Student: What is the target, and where does the antibody sit on it?

Tutor: It is EthD, an ethyl tert-butyl ether degradation protein from Pseudomonadaceae. The site is mostly helical, with adjoining loops and a little strand. Every structure and binding outcome here is computed, and none is measured.

Student: The target sequence is: MYCVTVIYPRAEDGHFDFDYYRNQHIPHILKLLGDNVQRVELRRGLQAVDGTPAPFHCLLNTHILSAEQFQSVMAANADWVANDIPRYTNLQPIIQIDEIL

The starting antibody Fv is: VH: EVQLVQSGAEVKKPGESLKISCKGSGYWLSLDKIGWVRQMPGKGLEWMGIIYLLLNTARYSPSFQGQVTISADKSITTAYLQWSSLKASDTAMYYCARQNFQRDMNAVDLWGQGTLVTVSS VL: DIVMTQTPLSSPVTLGQPASISCRSSQSLVDSHGDTYLSWLQQRPGQPPRLLIYEASNRYSGVPDRFSGSGAGTDFTLKISRVEAEDVGVYYCMQLFQLPRTFGGGTKVEIK

How are residues named?

Tutor: Numbering is sequential along each chain. Antibody residues are marked heavy or light; the rest are the target's. Each round is compared with the baseline, the best design so far.

Student: If a variant with heavy N106D and light D31E were built, would it outbind the start?

Tutor: Probably not; they are predicted to be even, so the baseline stays. In light CDR1, the longer glutamate keeps the negative charge and the salt bridge to target R87. Heavy 106, in CDR3, only grazes N83 either way.

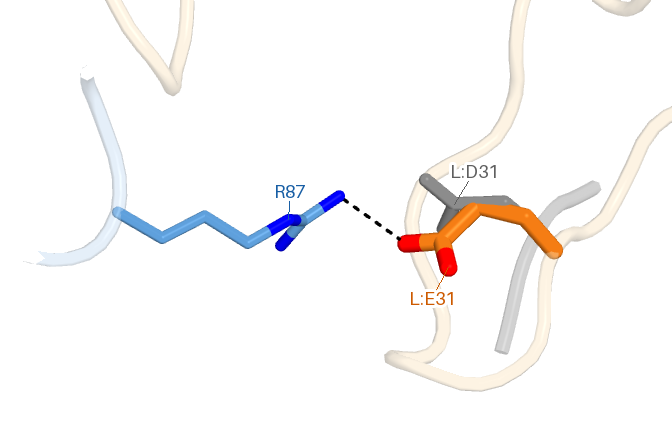
Light D31E beside target R87, with the old side chain gray, the new one orange and the target blue. Only one of the repeated predictions is pictured each time, with dashes for its possible hydrogen bonds; the text counts only contacts that most of the models share.

Student: Compared with the baseline, do heavy T57V and Q102T improve binding?

Tutor: Yes, predicted binding improves, and both carry forward. In heavy CDR2, valine rests against target A75 as threonine does, and may suit that nonpolar methyl better. Heavy 102 gives up a faint touch on P86. Either replacement could be responsible.

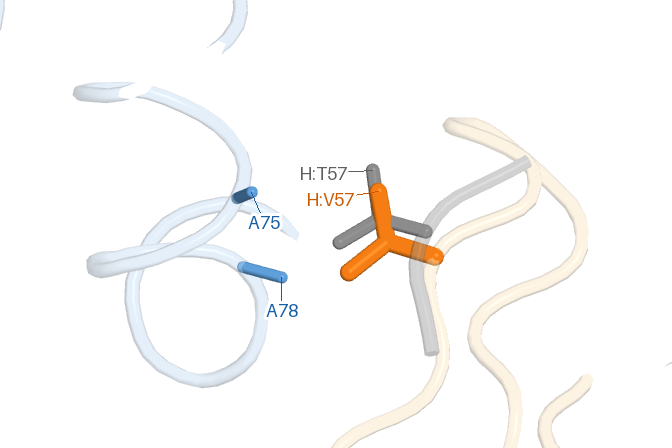
Heavy T57V with target A75 and A78.

Student: Does a variant with heavy Y52N and R59M hold on more tightly?

Tutor: Seemingly not; its predicted grip loosens greatly. No reliable pose emerges, so the new contacts are unknown. The replacements remove a CDR2 tyrosine that lies against target A78, D79 and A82 and hydrogen-bonds to D79, and an arginine that bonds to the A76 backbone.

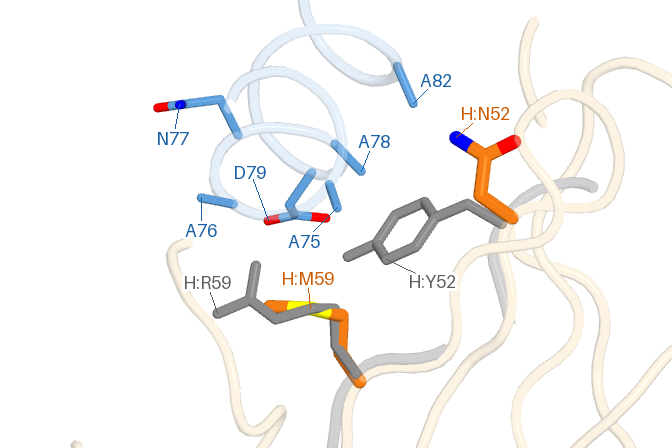
Heavy Y52N and R59M with target A76, A78, D79 and A82.

Student: How do heavy L29S and N100R alter recognition?

Tutor: Predicted recognition improves, making this the baseline, though the contacts don't explain why. In CDR1, heavy S29 only brushes target Q92, where leucine rests against it, and heavy L31 loses its contacts with Q92 and P93. Heavy 100, in CDR3, has no stable contact before or after.

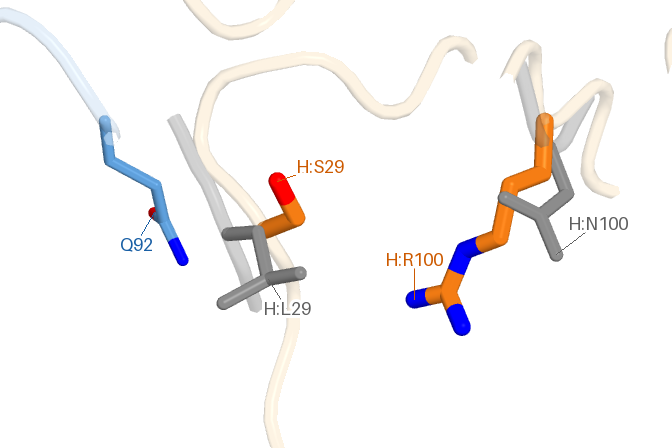
Heavy L29S and N100R with target Q92.

Student: Would you estimate that heavy Y52M with light D31W improves, impairs or maintains binding?

Tutor: It likely impairs it greatly, by prediction. Methionine still meets target A78 and D79 but loses A82 and the hydrogen bond. Tryptophan trades the R87 salt bridge for contact with target W80. Nonpolar bulk may be a poor substitute for those polar links.

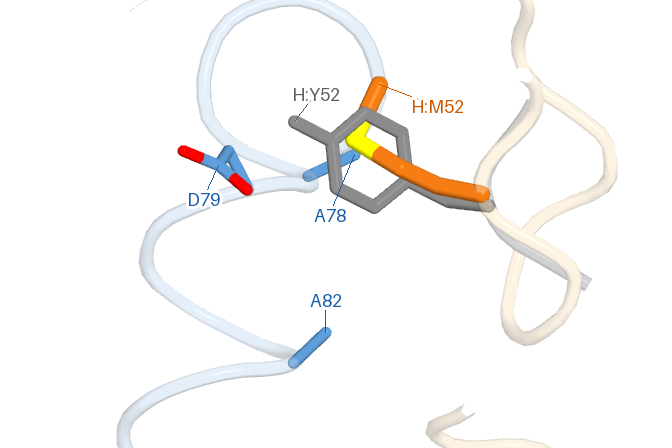
Heavy Y52M with target A78, D79 and A82.

Student: Would heavy Y52H with light R101W beat the baseline?

Tutor: Probably not; it is predicted to fall far short. Histidine keeps the hydrogen bond to target D79 but misses A82. Tryptophan in light CDR3 gives up the D79 salt bridge, and heavy K33 loses its own. Heavy R59 gains one, apparently without making up the loss.

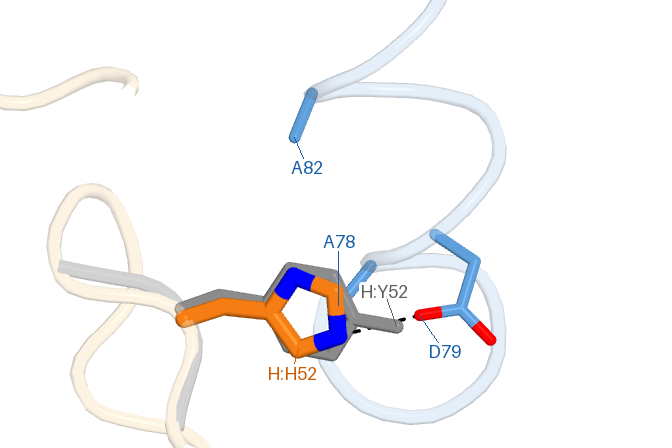
Heavy Y52H with target A78, D79 and A82.

Student: Is binding better with heavy F101Y, heavy R103K and light L99G?

Tutor: No, computed binding declines sharply. Among these CDR3 replacements, tyrosine keeps target N83 and P86 but loses R87, lysine drops the hydrogen bond to H15, and glycine removes the side chain lying against D79. This round cannot separate those losses.

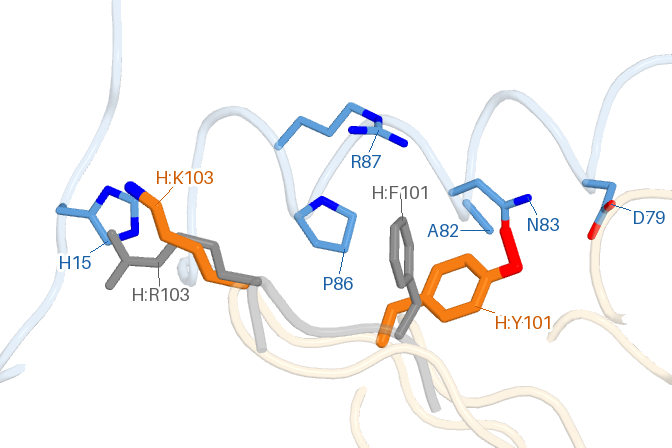
Heavy F101Y and R103K with target H15, N83, P86 and R87.

Student: Do heavy S30T, R59F and T102A tighten the hold?

Tutor: Seemingly not; the modelled grip is much looser. Heavy 30 keeps its backbone hydrogen bond to target Q92 but loses the side-chain one. Phenylalanine touches A76 but cannot donate arginine's bond to that backbone. Heavy 102 stays marginal, so the lost bonds are plausible causes.

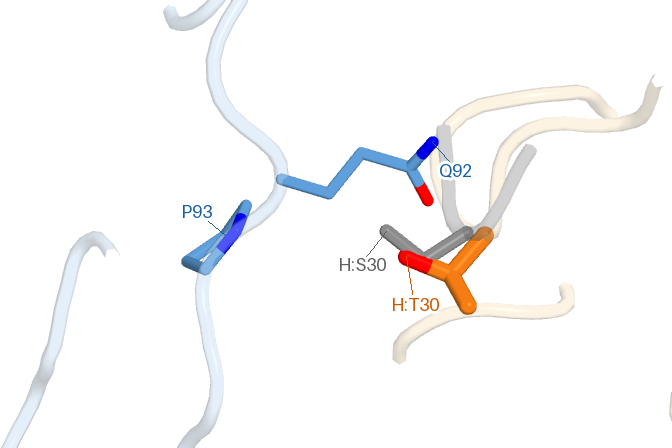
Heavy S30T with target Q92 and P93.

Student: What do heavy Y52L and R103Y do to recognition?

Tutor: Predicted recognition worsens greatly. Leucine retains contact with target A78 and D79, but misses A82 and has no hydroxyl to offer D79. Heavy Y103 only skims P86, where arginine bonds to H15. Heavy L54 also loses I95.

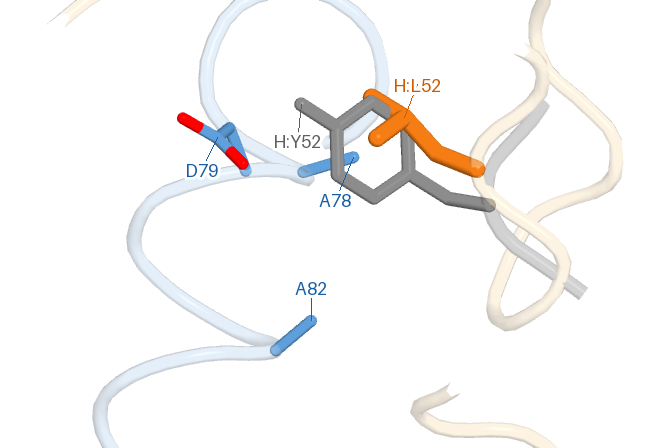
Heavy Y52L with target A78, D79 and A82.

Student: What is your estimate for heavy L54R with light D35P?

Tutor: It is expected to impair binding severely, and the pose is too uncertain to read. In the baseline, heavy L54 in CDR2 meets target I95, and light D35 in CDR1 pairs with R87. A charge beside nonpolar I95 could be costly, as could a proline constraining the loop.

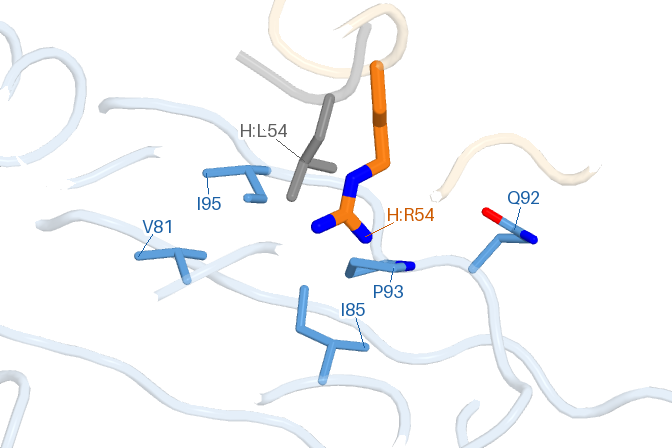
Heavy L54R with target P93 and I95.

Student: Suppose heavy S29L, K33S and F101R were combined. Would that beat the baseline?

Tutor: Most likely, yes, by a large predicted margin, and it becomes the baseline. Where phenylalanine lies against target N83, P86 and R87, heavy R101 forms a salt bridge with D79, contacts A82 and N83, and hydrogen-bonds to N83. It takes over the polar partners of heavy K33, whose shortening to serine may make room. Heavy L29 regains Q92, and heavy N106 now bonds to N83. The credit belongs to the set.

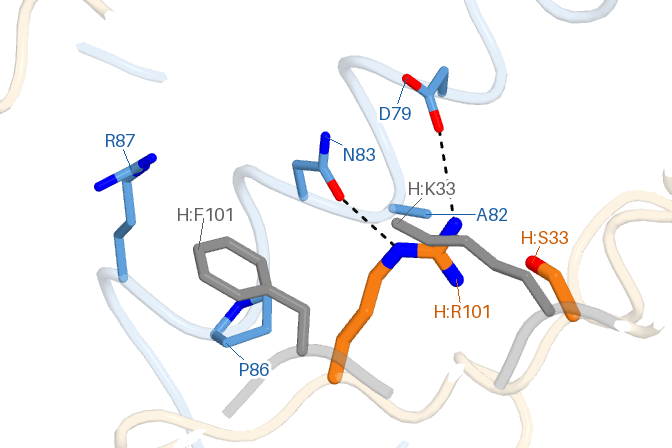
Heavy F101R and K33S with target D79, A82 and N83.

Student: Against that baseline, do heavy L29Y and L55M improve binding?

Tutor: No, predicted binding is on a par, so neither is kept. Tyrosine leans on target Q92 as leucine does. In CDR2, methionine keeps M74 and exchanges A78 for F70, suggesting some latitude among nonpolar side chains.

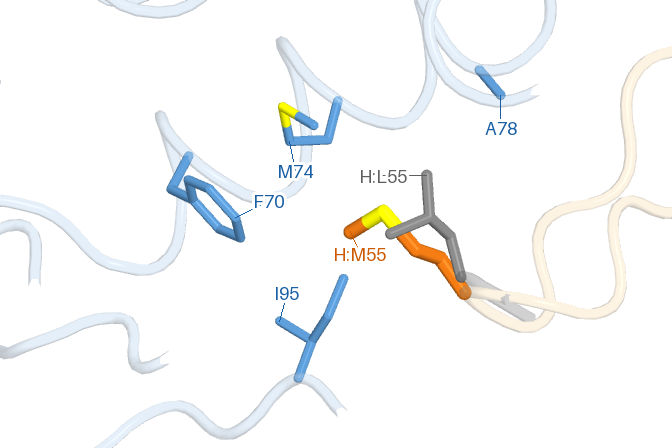
Heavy L55M with target F70, M74 and A78.

Student: Does heavy R101L with light L99N grip more tightly?

Tutor: Seemingly not; the predicted grip weakens greatly. Leucine touches target A82, N83 and P86, but cannot supply the D79 salt bridge or N83 hydrogen bond. Light 99 only grazes D79 either way, though making it polar may also matter.

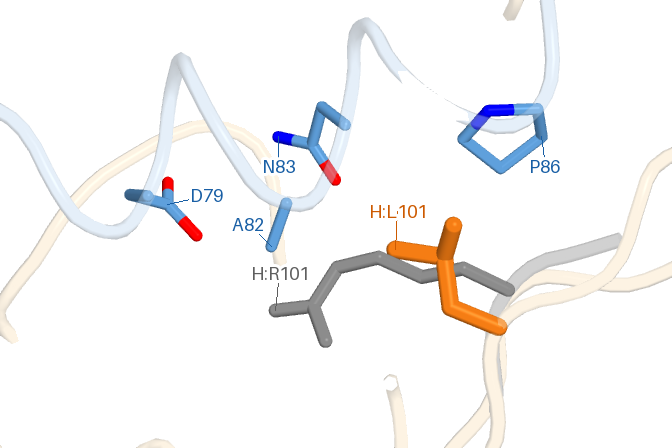
Heavy R101L with target D79, A82, N83 and P86.

Student: How does recognition change with heavy S30I, light D31Y and light L96P?

Tutor: It is predicted to worsen greatly. Isoleucine rests against target Q92 and P93 but loses serine's side-chain hydrogen bond, and tyrosine forfeits the R87 salt bridge. Proline removes a faint D79 contact and might distort light CDR3.

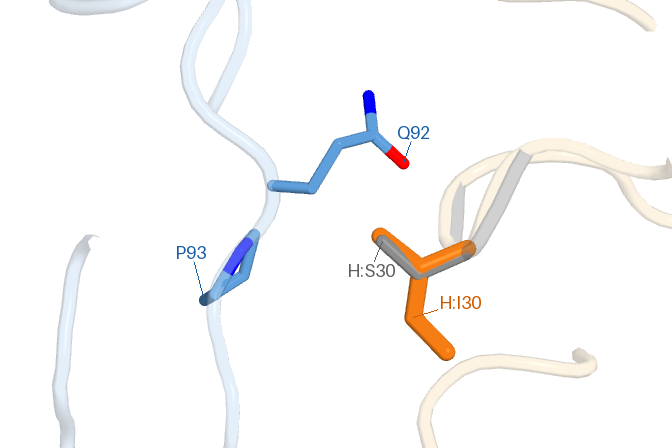
Heavy S30I with target Q92 and P93.

Student: Would heavy T102N, heavy R103K and light L99I improve, impair or maintain binding?

Tutor: They likely maintain predicted binding, and the baseline stays. Heavy 102 still only brushes target P86, and light 99 loses a marginal touch on D79. Lysine gives up the H15 hydrogen bond, which suggests that bond is dispensable here.

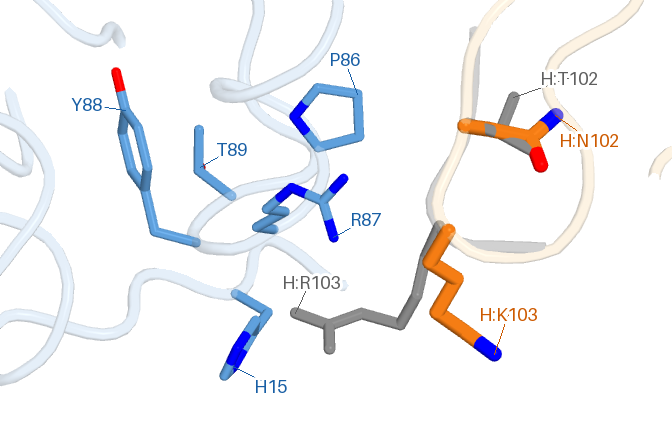
Heavy R103K and T102N with target H15 and P86.

Student: If built, would heavy R101Y with light D35G outdo the baseline?

Tutor: Probably not; they are predicted to be even, so neither is kept. Tyrosine still covers target A82 and N83, but salt bridges to D79 and R87 go. New hydrogen bonds, from heavy L31's backbone to Q92 and heavy R103 to R87's backbone, may compensate. So lost charge alone may not explain the round with heavy R101L.

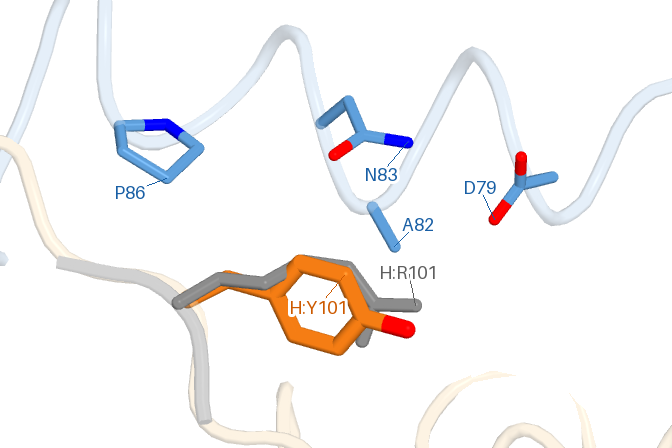
Heavy R101Y with target D79, A82 and N83.

Student: Does the version with heavy L55K and R59Y bind better?

Tutor: No, predicted binding declines steeply. Lysine keeps target M74 but loses A78 and brings charge to a nonpolar patch. Tyrosine loses arginine's hydrogen bonds to the A75 and A76 backbone. Either could hurt.

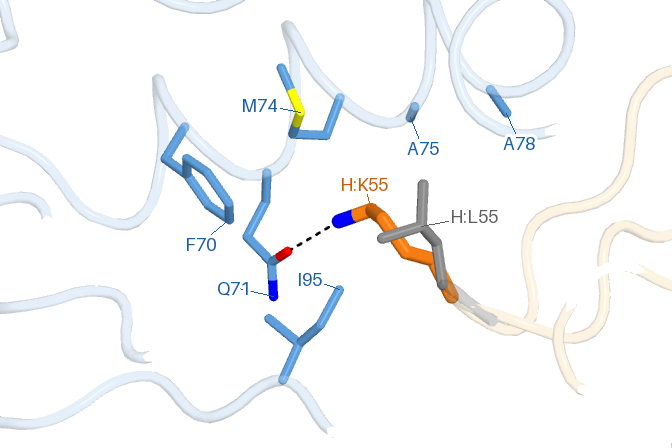
Heavy L55K with target M74 and A78.

Student: Is the hold tighter with heavy N106Q and light R101Q?

Tutor: Seemingly not; the computed grip loosens. Heavy Q106 shifts its hydrogen bond to target N83's backbone. Neutral light Q101 loses the D79 salt bridge, and heavy R101 loses its bridge too, so poorer charge pairing is a plausible cause.

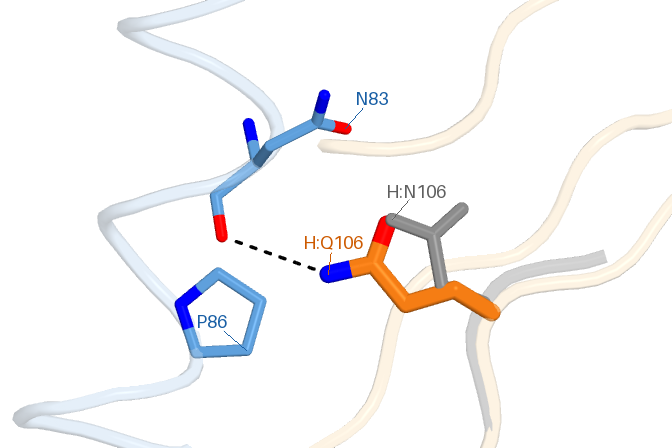
Heavy N106Q with target N83 and P86.

Student: Which design ranks best overall?

Tutor: The one carrying heavy K33S, T57V, N100R, F101R and Q102T, with heavy 29 back at leucine. It is predicted to bind far better than the start, with a confidently modelled interface.

Its sequence is: VH: EVQLVQSGAEVKKPGESLKISCKGSGYWLSLDSIGWVRQMPGKGLEWMGIIYLLLNVARYSPSFQGQVTISADKSITTAYLQWSSLKASDTAMYYCARQRRTRDMNAVDLWGQGTLVTVSS VL: DIVMTQTPLSSPVTLGQPASISCRSSQSLVDSHGDTYLSWLQQRPGQPPRLLIYEASNRYSGVPDRFSGSGAGTDFTLKISRVEAEDVGVYYCMQLFQLPRTFGGGTKVEIK

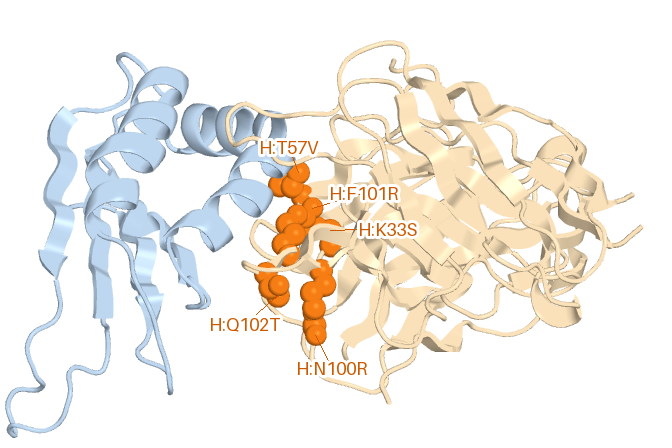
The final complex, with the target pale blue, the antibody pale orange and side chains differing from the start as orange spheres.

Student: What does this target want from a binder?

Tutor: Since replacements come in groups, single-position lessons are inferences. Around target D79, A82 and N83, the predictions favor tyrosine's ring and hydroxyl at heavy 52, a positive arginine at light 101, and arginine at heavy 101 together with a small serine at heavy 33. Tyrosine also appears tolerated at heavy 101 in that setting.

They favor an acid at light 31 for target R87, serine at heavy 30 for Q92, and arginine at heavy 59 for the A75 and A76 backbone. Nonpolar side chains at heavy 54, 55 and 57 suit the surface formed by target M74, A75, A78, P93 and I95.

Heavy 29, 102 and 103 look more forgiving. The predictions disfavor variants that replace heavy Y52 or R59, put positive charge at heavy 54 or 55, or remove the charge of light D31 or R101.